The target was cobalt-precorrin-6y C5-methyltransferase from Enterobacteriaceae, possibly a single domain of it.

Target sequence (residues carry no prefix): MIPGISAVQYLCARAGIDMNDMWLTSSHGRAVSFDALAAHRKVAMVTDGRCGPREIAAQLMARGKGHRWMVIGENLAMENERIHWLPVSAVEDEYEMNAVVILDER

Starting antibody Fv (heavy chain H: and light chain L:, each numbered sequentially): VH: QVQLQQPGAELVKPGASVKLSCKASGYTFTNLAIHWVKQRPGRGLEWIGRINPRSGTPAYNEKFKSKATLQVDKPSSTAYMQLSSLTSEDSAVYYCARGLDRQRPTFAYWGQGTTLTVSS VL: QAVVTQESALTTSPGETVTLTCRSSTGAVTETNWANWVQEKPDHLFTGLIGGTSNRVPGVPARFSGSLIGDKAALTITGGQTEDEAIYFCALVYNFEWVFGGGTKLTVL

Every structure, and every gain, loss or lack of effect described here, was estimated by computation rather than measured.

The first design made the change L:V93N in CDR-L3, where the valine rested against Ser89 and Ala90 on a short target helix. It was predicted to be severely damaging, and no reliable binding pose emerged. A polar amide probably suited this small nonpolar contact poorly.

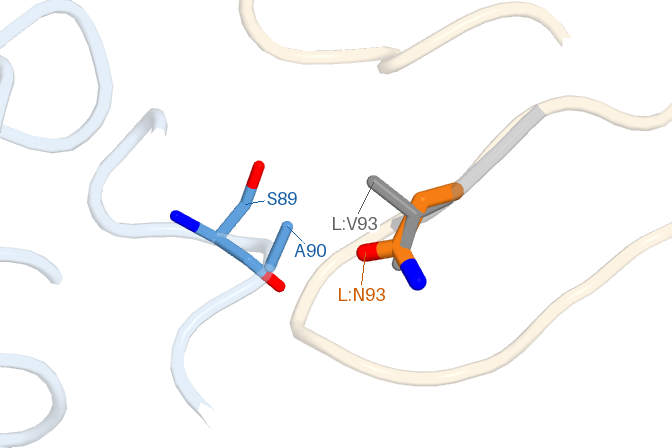
L:V93N is overlaid on the parent's pose beside Ser89 and Ala90, with the old side chain gray, the new one orange and target residues blue. Throughout, dashed lines are the polar contacts of just the one model drawn; the text follows the consensus of the predictions, so the two can differ.

The next design combined H:R54Y, L:T32L and L:N95T. H:Arg54 in CDR-H2 formed a salt bridge with Glu96, L:Thr32 in CDR-L1 lay against His67, Trp69 and Pro87, and L:Asn95 touched Met61. Together they were predicted to be highly damaging. The complex could not be modelled convincingly, and although losing the salt bridge may have mattered, no single change could be blamed.

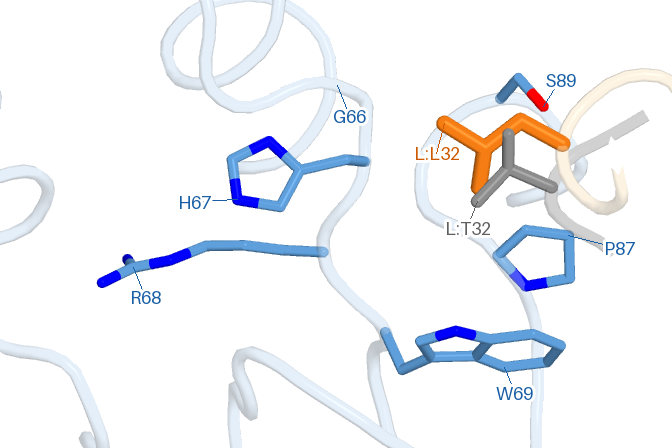
L:T32L is shown with His67, Trp69, Pro87 and Ser89.

L:T32I was then paired with L:F96V. The threonine also made a backbone hydrogen bond to Ser89, while L:Phe96 in CDR-L3 covered the helical residues Arg54, Ala57, Ala58 and Met61 and bonded to Ser89 backbone to backbone. This pair was predicted to be very damaging, again leaving the pose uncertain. Valine was plausibly too small to cover the ring's patch.

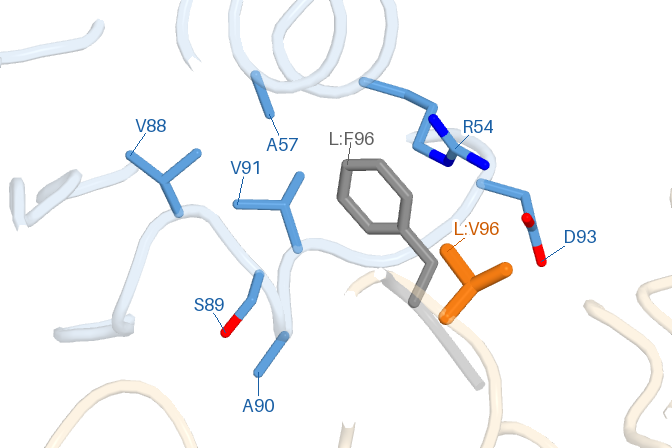
L:F96V is overlaid on the parent's pose near Arg54, Ala57 and Ser89.

H:N52G and H:A59S came next, both in CDR-H2. The asparagine hydrogen-bonded to Glu94 in an acidic target loop, and the alanine only grazed Asp93. The combination was predicted to be strongly advantageous and became the parent. H:Gly52 hardly met the target, but H:Ser59 hydrogen-bonded to Arg54 and H:Arg50 gained a salt bridge to Glu92, although H:Thr57 lost its bond to Glu94. Extra room for the loop, the new hydroxyl, or both could have been responsible.

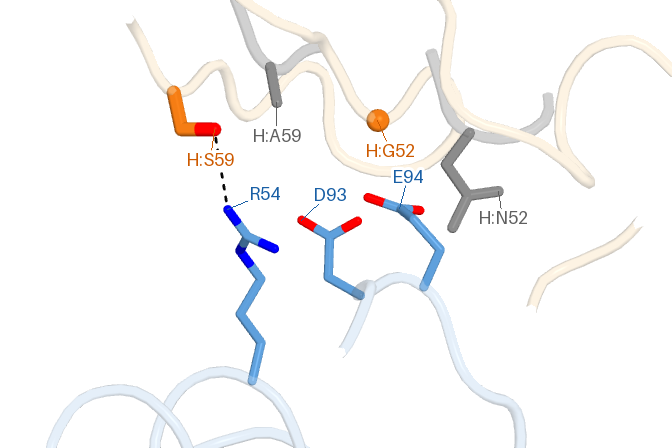
H:N52G and H:A59S are shown with Arg54, Asp93 and Glu94.

H:G52K replaced that glycine, which just brushed Asp93 and Glu94. The lysine was predicted to be severely damaging, and no dependable pose was found. A positive charge might have seemed a natural partner for these acids, so the likelier problem was its bulk.

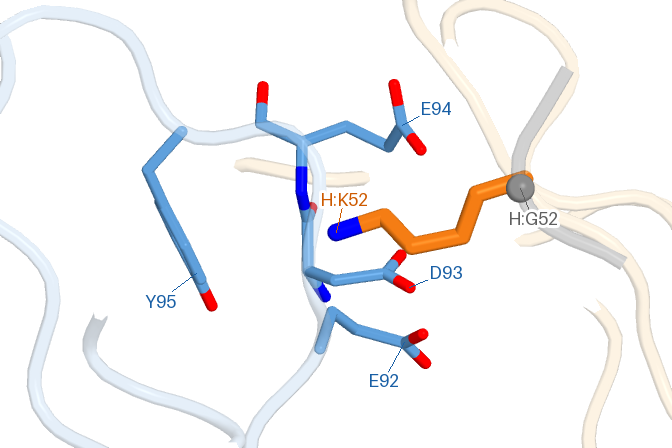
H:G52K is overlaid on the parent's pose beside Glu92, Asp93, Glu94 and Tyr95.

Another design put H:G52R at the same lightly contacting site and added L:F96M, whose phenylalanine now also reached Val91. These changes were predicted to be damaging. H:Arg52 lay against Glu92 and Glu94 but approached the like-charged Arg54, and both the H:Arg50 bridge to Asp93 and the H:Ser59 bond to Arg54 disappeared. L:Met96 kept the backbone bond but covered less of the patch. Either disturbance could have accounted for the decline.

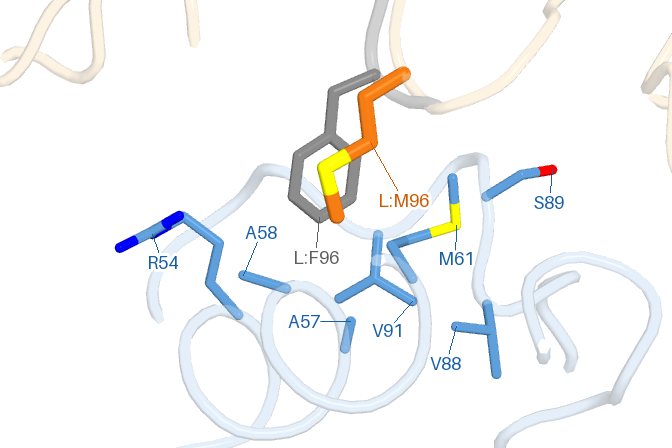
L:F96M is shown with Arg54, Ala57, Ala58, Met61 and Ser89.

H:R104D reversed a charge in CDR-H3, where the arginine sat near the target's Arg106. It was predicted to be advantageous and was carried forward. The aspartate made no persistent contact, so the benefit probably came from relieving repulsion. Elsewhere H:Thr57 regained its bond to Glu94, while the salt bridges from H:Arg50 to Glu92 and H:Arg102 to Glu74 lapsed.

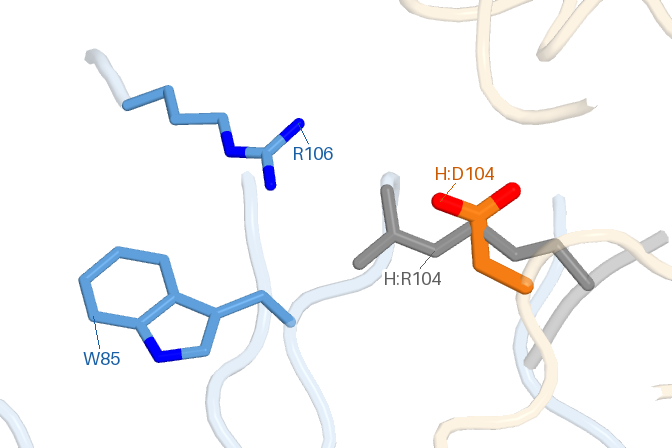
H:R104D is shown with Trp85 and Arg106.

The following design joined H:N31S to the reversion H:D104R. H:Asn31 in CDR-H1 leaned on Arg82 and made a backbone hydrogen bond to it, whereas H:Asp104 had no lasting partner. The result was predicted to be highly damaging. Neither new residue held on to the target, and H:Thr57 let go of Asp93 and Glu94. Restoring the positive charge presumably undid the earlier gain, and losing the Arg82 contact may have added to the cost.

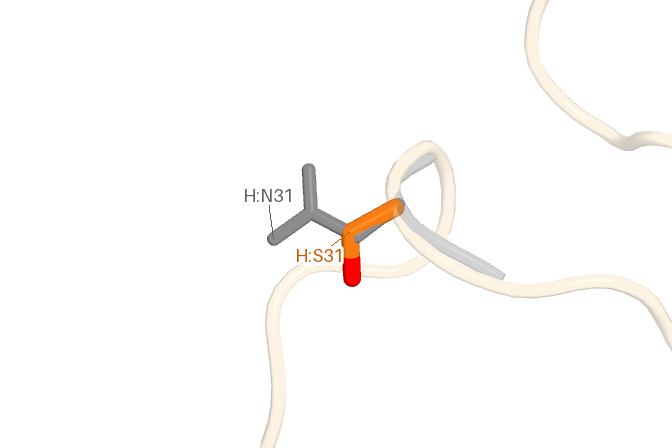
H:N31S is shown with the parent overlaid on the new pose and no target residue near enough to draw.

H:G52Y was tried with L:W34Y. The glycine skimmed Glu94, and the CDR-L1 tryptophan lay across Trp69, Leu86, Pro87, Ala90 and Arg106. The pair was predicted to be damaging. H:Tyr52 hydrogen-bonded to Glu92 and the Asp93 backbone, but H:Arg54 and H:Ser55 lost their backbone bonds to Glu94. L:Tyr34 retained most of the packing and added a bond to the Trp85 backbone. The disturbed CDR-H2 looked the likelier cause, though this design could not separate the two.

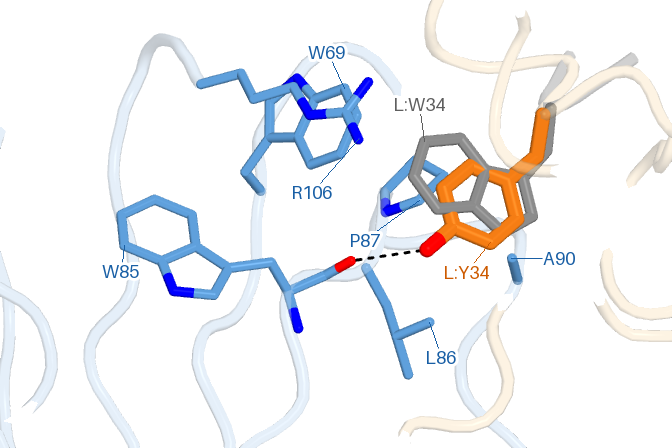
L:W34Y is shown with Trp69, Trp85, Leu86, Pro87 and Ala90.

H:N31V and L:V93D then altered the residues touching Arg82 and the Ser89–Ala90 pair, respectively. They were predicted to be very damaging, with no trustworthy pose. Placing a carboxylate against a nonpolar surface was probably costly, in keeping with the asparagine result there, but H:N31V may also have contributed.

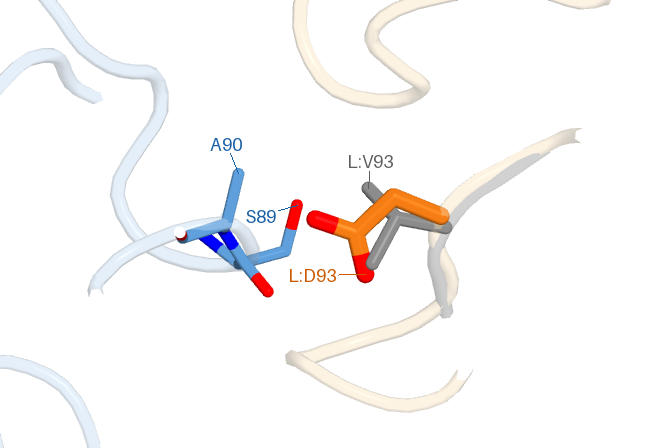
L:V93D is overlaid on the parent's pose beside Ser89 and Ala90.

H:R102I changed a CDR-H3 arginine that only loosely approached the strand from Ile83 to Leu86. It was predicted to be tolerated, leaving the design about level with the parent, which was retained. The isoleucine made a backbone hydrogen bond to His84, while H:Gln103 lost one to Glu92. The arginine side chain had apparently been contributing little.

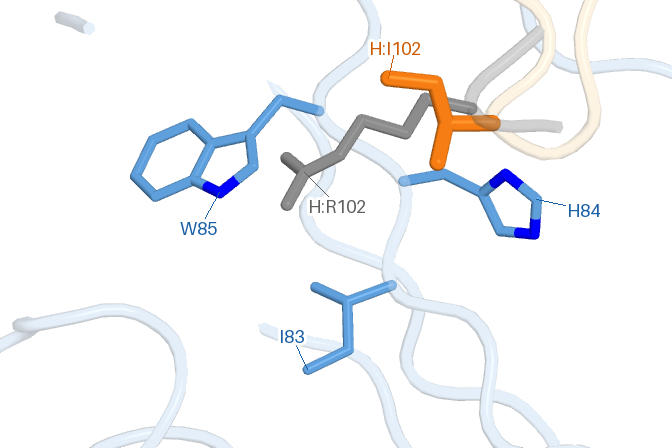
H:R102I is shown with Ile83, His84 and Trp85.

H:G52Y was next tested alone, again replacing the glycine that skimmed Glu94. On its own it was predicted to be damaging. The ring rested on Glu94, and once more the backbone bonds from H:Arg54 and H:Ser55 to that residue were lost. This suggested that bulk here kept the target loop from the CDR-H2 main chain, and that this change could explain the earlier decline with L:W34Y.

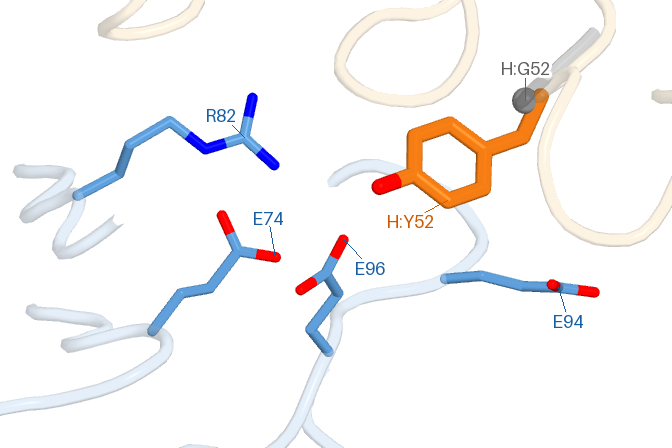
H:G52Y is shown with Glu74, Arg82, Glu94 and Glu96.

A further design combined H:R54V, L:T32K and L:F96I, replacing the salt bridge partner of Glu96, the threonine against Trp69 and Pro87, and the ring on the helical patch. The set was predicted to be severely damaging. L:Lys32 kept its contacts and added bonds to the backbones of the target's His67 and Asp104. However, H:Val54 no longer engaged Glu96, and the packing of L:Ile96 shrank to Met61 alone. Those losses probably outweighed the gains, which included new salt bridges elsewhere.

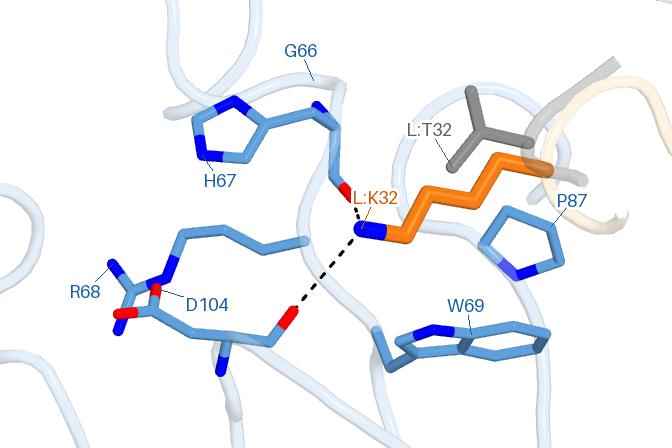
L:T32K is shown with His67, Trp69, Pro87 and Asp104.

H:S55F, H:R102I and L:W34Y were then made together. The CDR-H2 serine bonded to Glu94 through side chain and backbone, the arginine hovered by the His84 strand, and the tryptophan covered the surface around Trp69 and Pro87. This trio was predicted to be advantageous and became the parent. H:Phe55 packed against Glu94 and kept the backbone bond, while H:Gly56 and H:Thr57 added two more. H:Ile102 bonded to His84 through its backbone, and L:Tyr34 reached the Trp85 main chain. A better cradle for Glu94 was an attractive explanation, since H:R102I alone had been neutral, but the credit could not be divided.

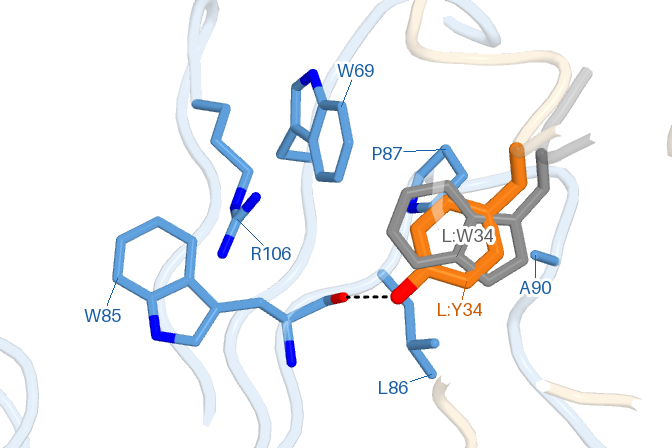
L:W34Y is shown with Trp69, Trp85, Leu86, Pro87 and Arg106.

H:N31E and L:F96W replaced the asparagine on Arg82 and the phenylalanine on the helical patch. The design carrying both was predicted to be highly damaging. Yet H:Glu31 formed a salt bridge with Arg82, and L:Trp96 spread onto Val88 and Ala90. The backbone bonds to Arg82 and His84 vanished, as did a bond from H:Arg54 to the Glu94 backbone. The heavy chain may have been displaced, but the contacts did not fully explain so large a drop.

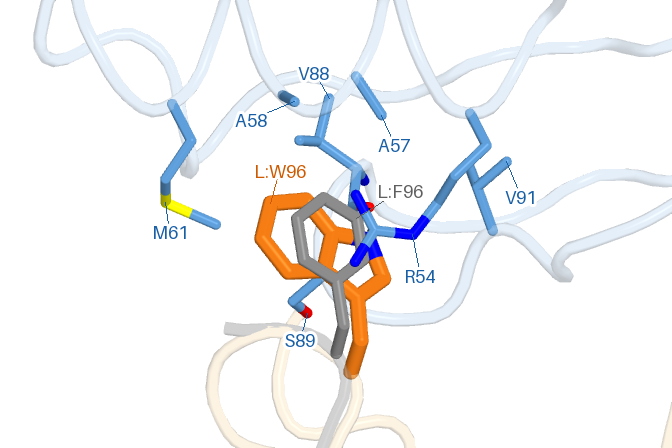
L:F96W is shown with Arg54, Ala57, Met61, Val88 and Ser89.

Next came H:N31Y, H:I102F and L:T32A, at residues that contacted Arg82, His84 and the His67–Trp69–Pro87 cluster, respectively. These were predicted to be damaging. H:Tyr31 preserved the Arg82 contacts, but H:Phe102 traded the His84 bond for packing on Ile83, and L:Ala32 kept only its backbone bond to Ser89. Alanine was probably too short to fill its site, though the lost strand bond could also have mattered.

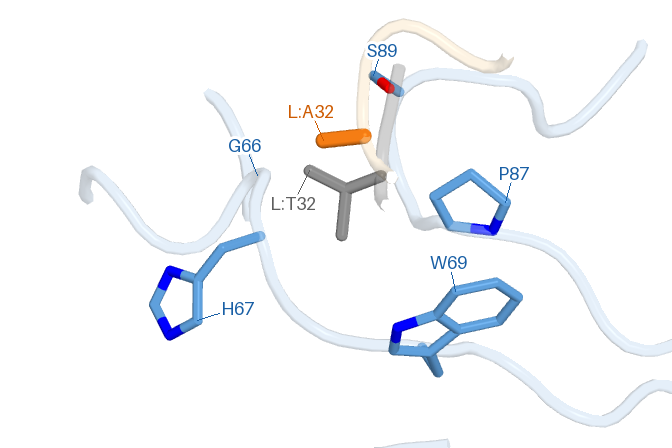
L:T32A is shown with His67, Trp69, Pro87 and Ser89.

L:F96Y added just a hydroxyl to the ring lying on Arg54, Ala57, Ala58, Met61, Ser89 and Val91. It was predicted to be severely damaging. The tyrosine hydrogen-bonded to the backbones of Ala57 and Ala58, but stopped packing against Ala58 and Val91, and H:Arg54 lost a bond to the Glu94 backbone. Burying a hydroxyl against a helix whose backbone was already paired may have cost more than it returned.

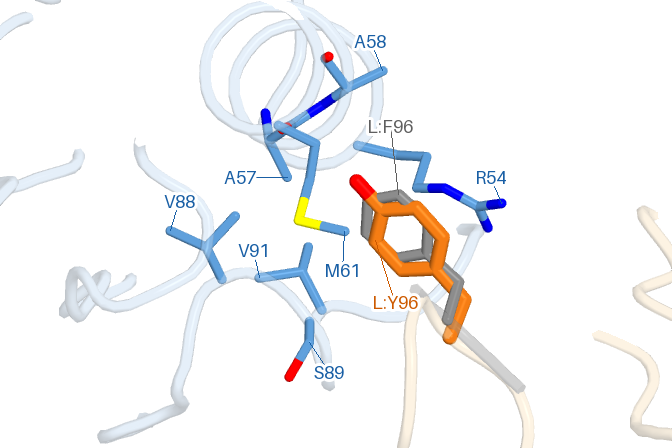
L:F96Y is shown with Arg54, Ala57, Ala58, Met61 and Val91.

Another design combined H:G52V, H:F55E and L:Y34W. The glycine and phenylalanine flanked Glu94, and the tyrosine lay on Trp69, Leu86 and Pro87 while bonding to Trp85. The changes were predicted to be very damaging, and no credible pose remained. Crowding at H:Val52 and repulsion between H:Glu55 and Glu94 seemed likelier causes than the tryptophan, which earlier parents had accommodated.

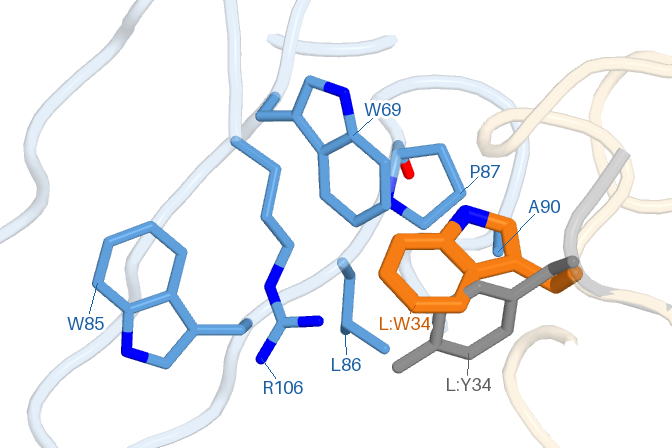
L:Y34W is overlaid on the parent's pose beside Trp69, Trp85, Leu86 and Pro87.

The best design overall therefore carried H:N52G, H:S55F, H:A59S, H:R102I, H:R104D and L:W34Y. It was predicted to be far better than the start, with a confidently modelled interface.

Its sequence: VH: QVQLQQPGAELVKPGASVKLSCKASGYTFTNLAIHWVKQRPGRGLEWIGRIGPRFGTPSYNEKFKSKATLQVDKPSSTAYMQLSSLTSEDSAVYYCARGLDIQDPTFAYWGQGTTLTVSS VL: QAVVTQESALTTSPGETVTLTCRSSTGAVTETNYANWVQEKPDHLFTGLIGGTSNRVPGVPARFSGSLIGDKAALTITGGQTEDEAIYFCALVYNFEWVFGGGTKLTVL

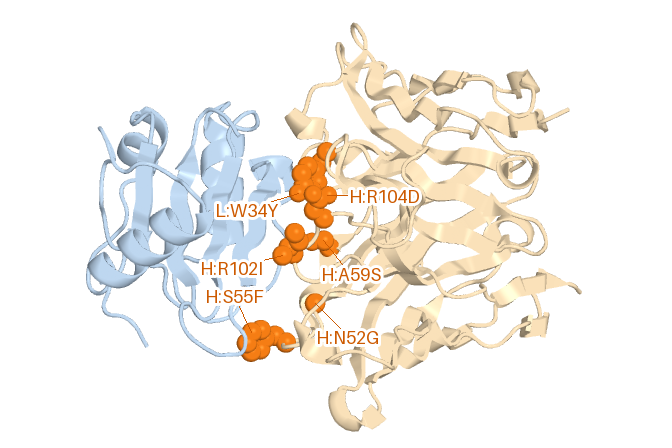
The whole final complex is shown with the target pale blue, the binder pale orange and side chains that differ from the start as orange spheres.

On the light chain, the predictions favored a close, mostly nonpolar fit. L:Phe96 covered the helical patch around Ala57 and Met61, and every design that replaced it fared worse, though only tyrosine was tested alone. L:Val93 suited Ser89 and Ala90, where polar or charged residues appeared best avoided. L:Thr32 and an aromatic ring, L:Tyr34 in the best design, covered Trp69 and Pro87.

On the heavy chain, they favored room and hydrogen bonds for the acidic loop. That meant keeping H:Gly52 free of bulk, holding Glu94 with the backbone from H:Arg54 to H:Thr57 and the ring of H:Phe55, and pairing H:Arg50 with Asp93 and H:Arg54 with Glu74 and Glu96. H:Ser59 offered a small hydroxyl to Arg54 and Asp93, and H:Gln103 an amide to Glu92 and Tyr95. Along the strand, H:Asn31, H:Asp101 and H:Ile102 made backbone bonds to Arg82 and His84, and near Arg106 the models preferred H:Asp104 to a positive charge. Extra side-chain contacts were generally not favored when they came at the expense of these backbone bonds.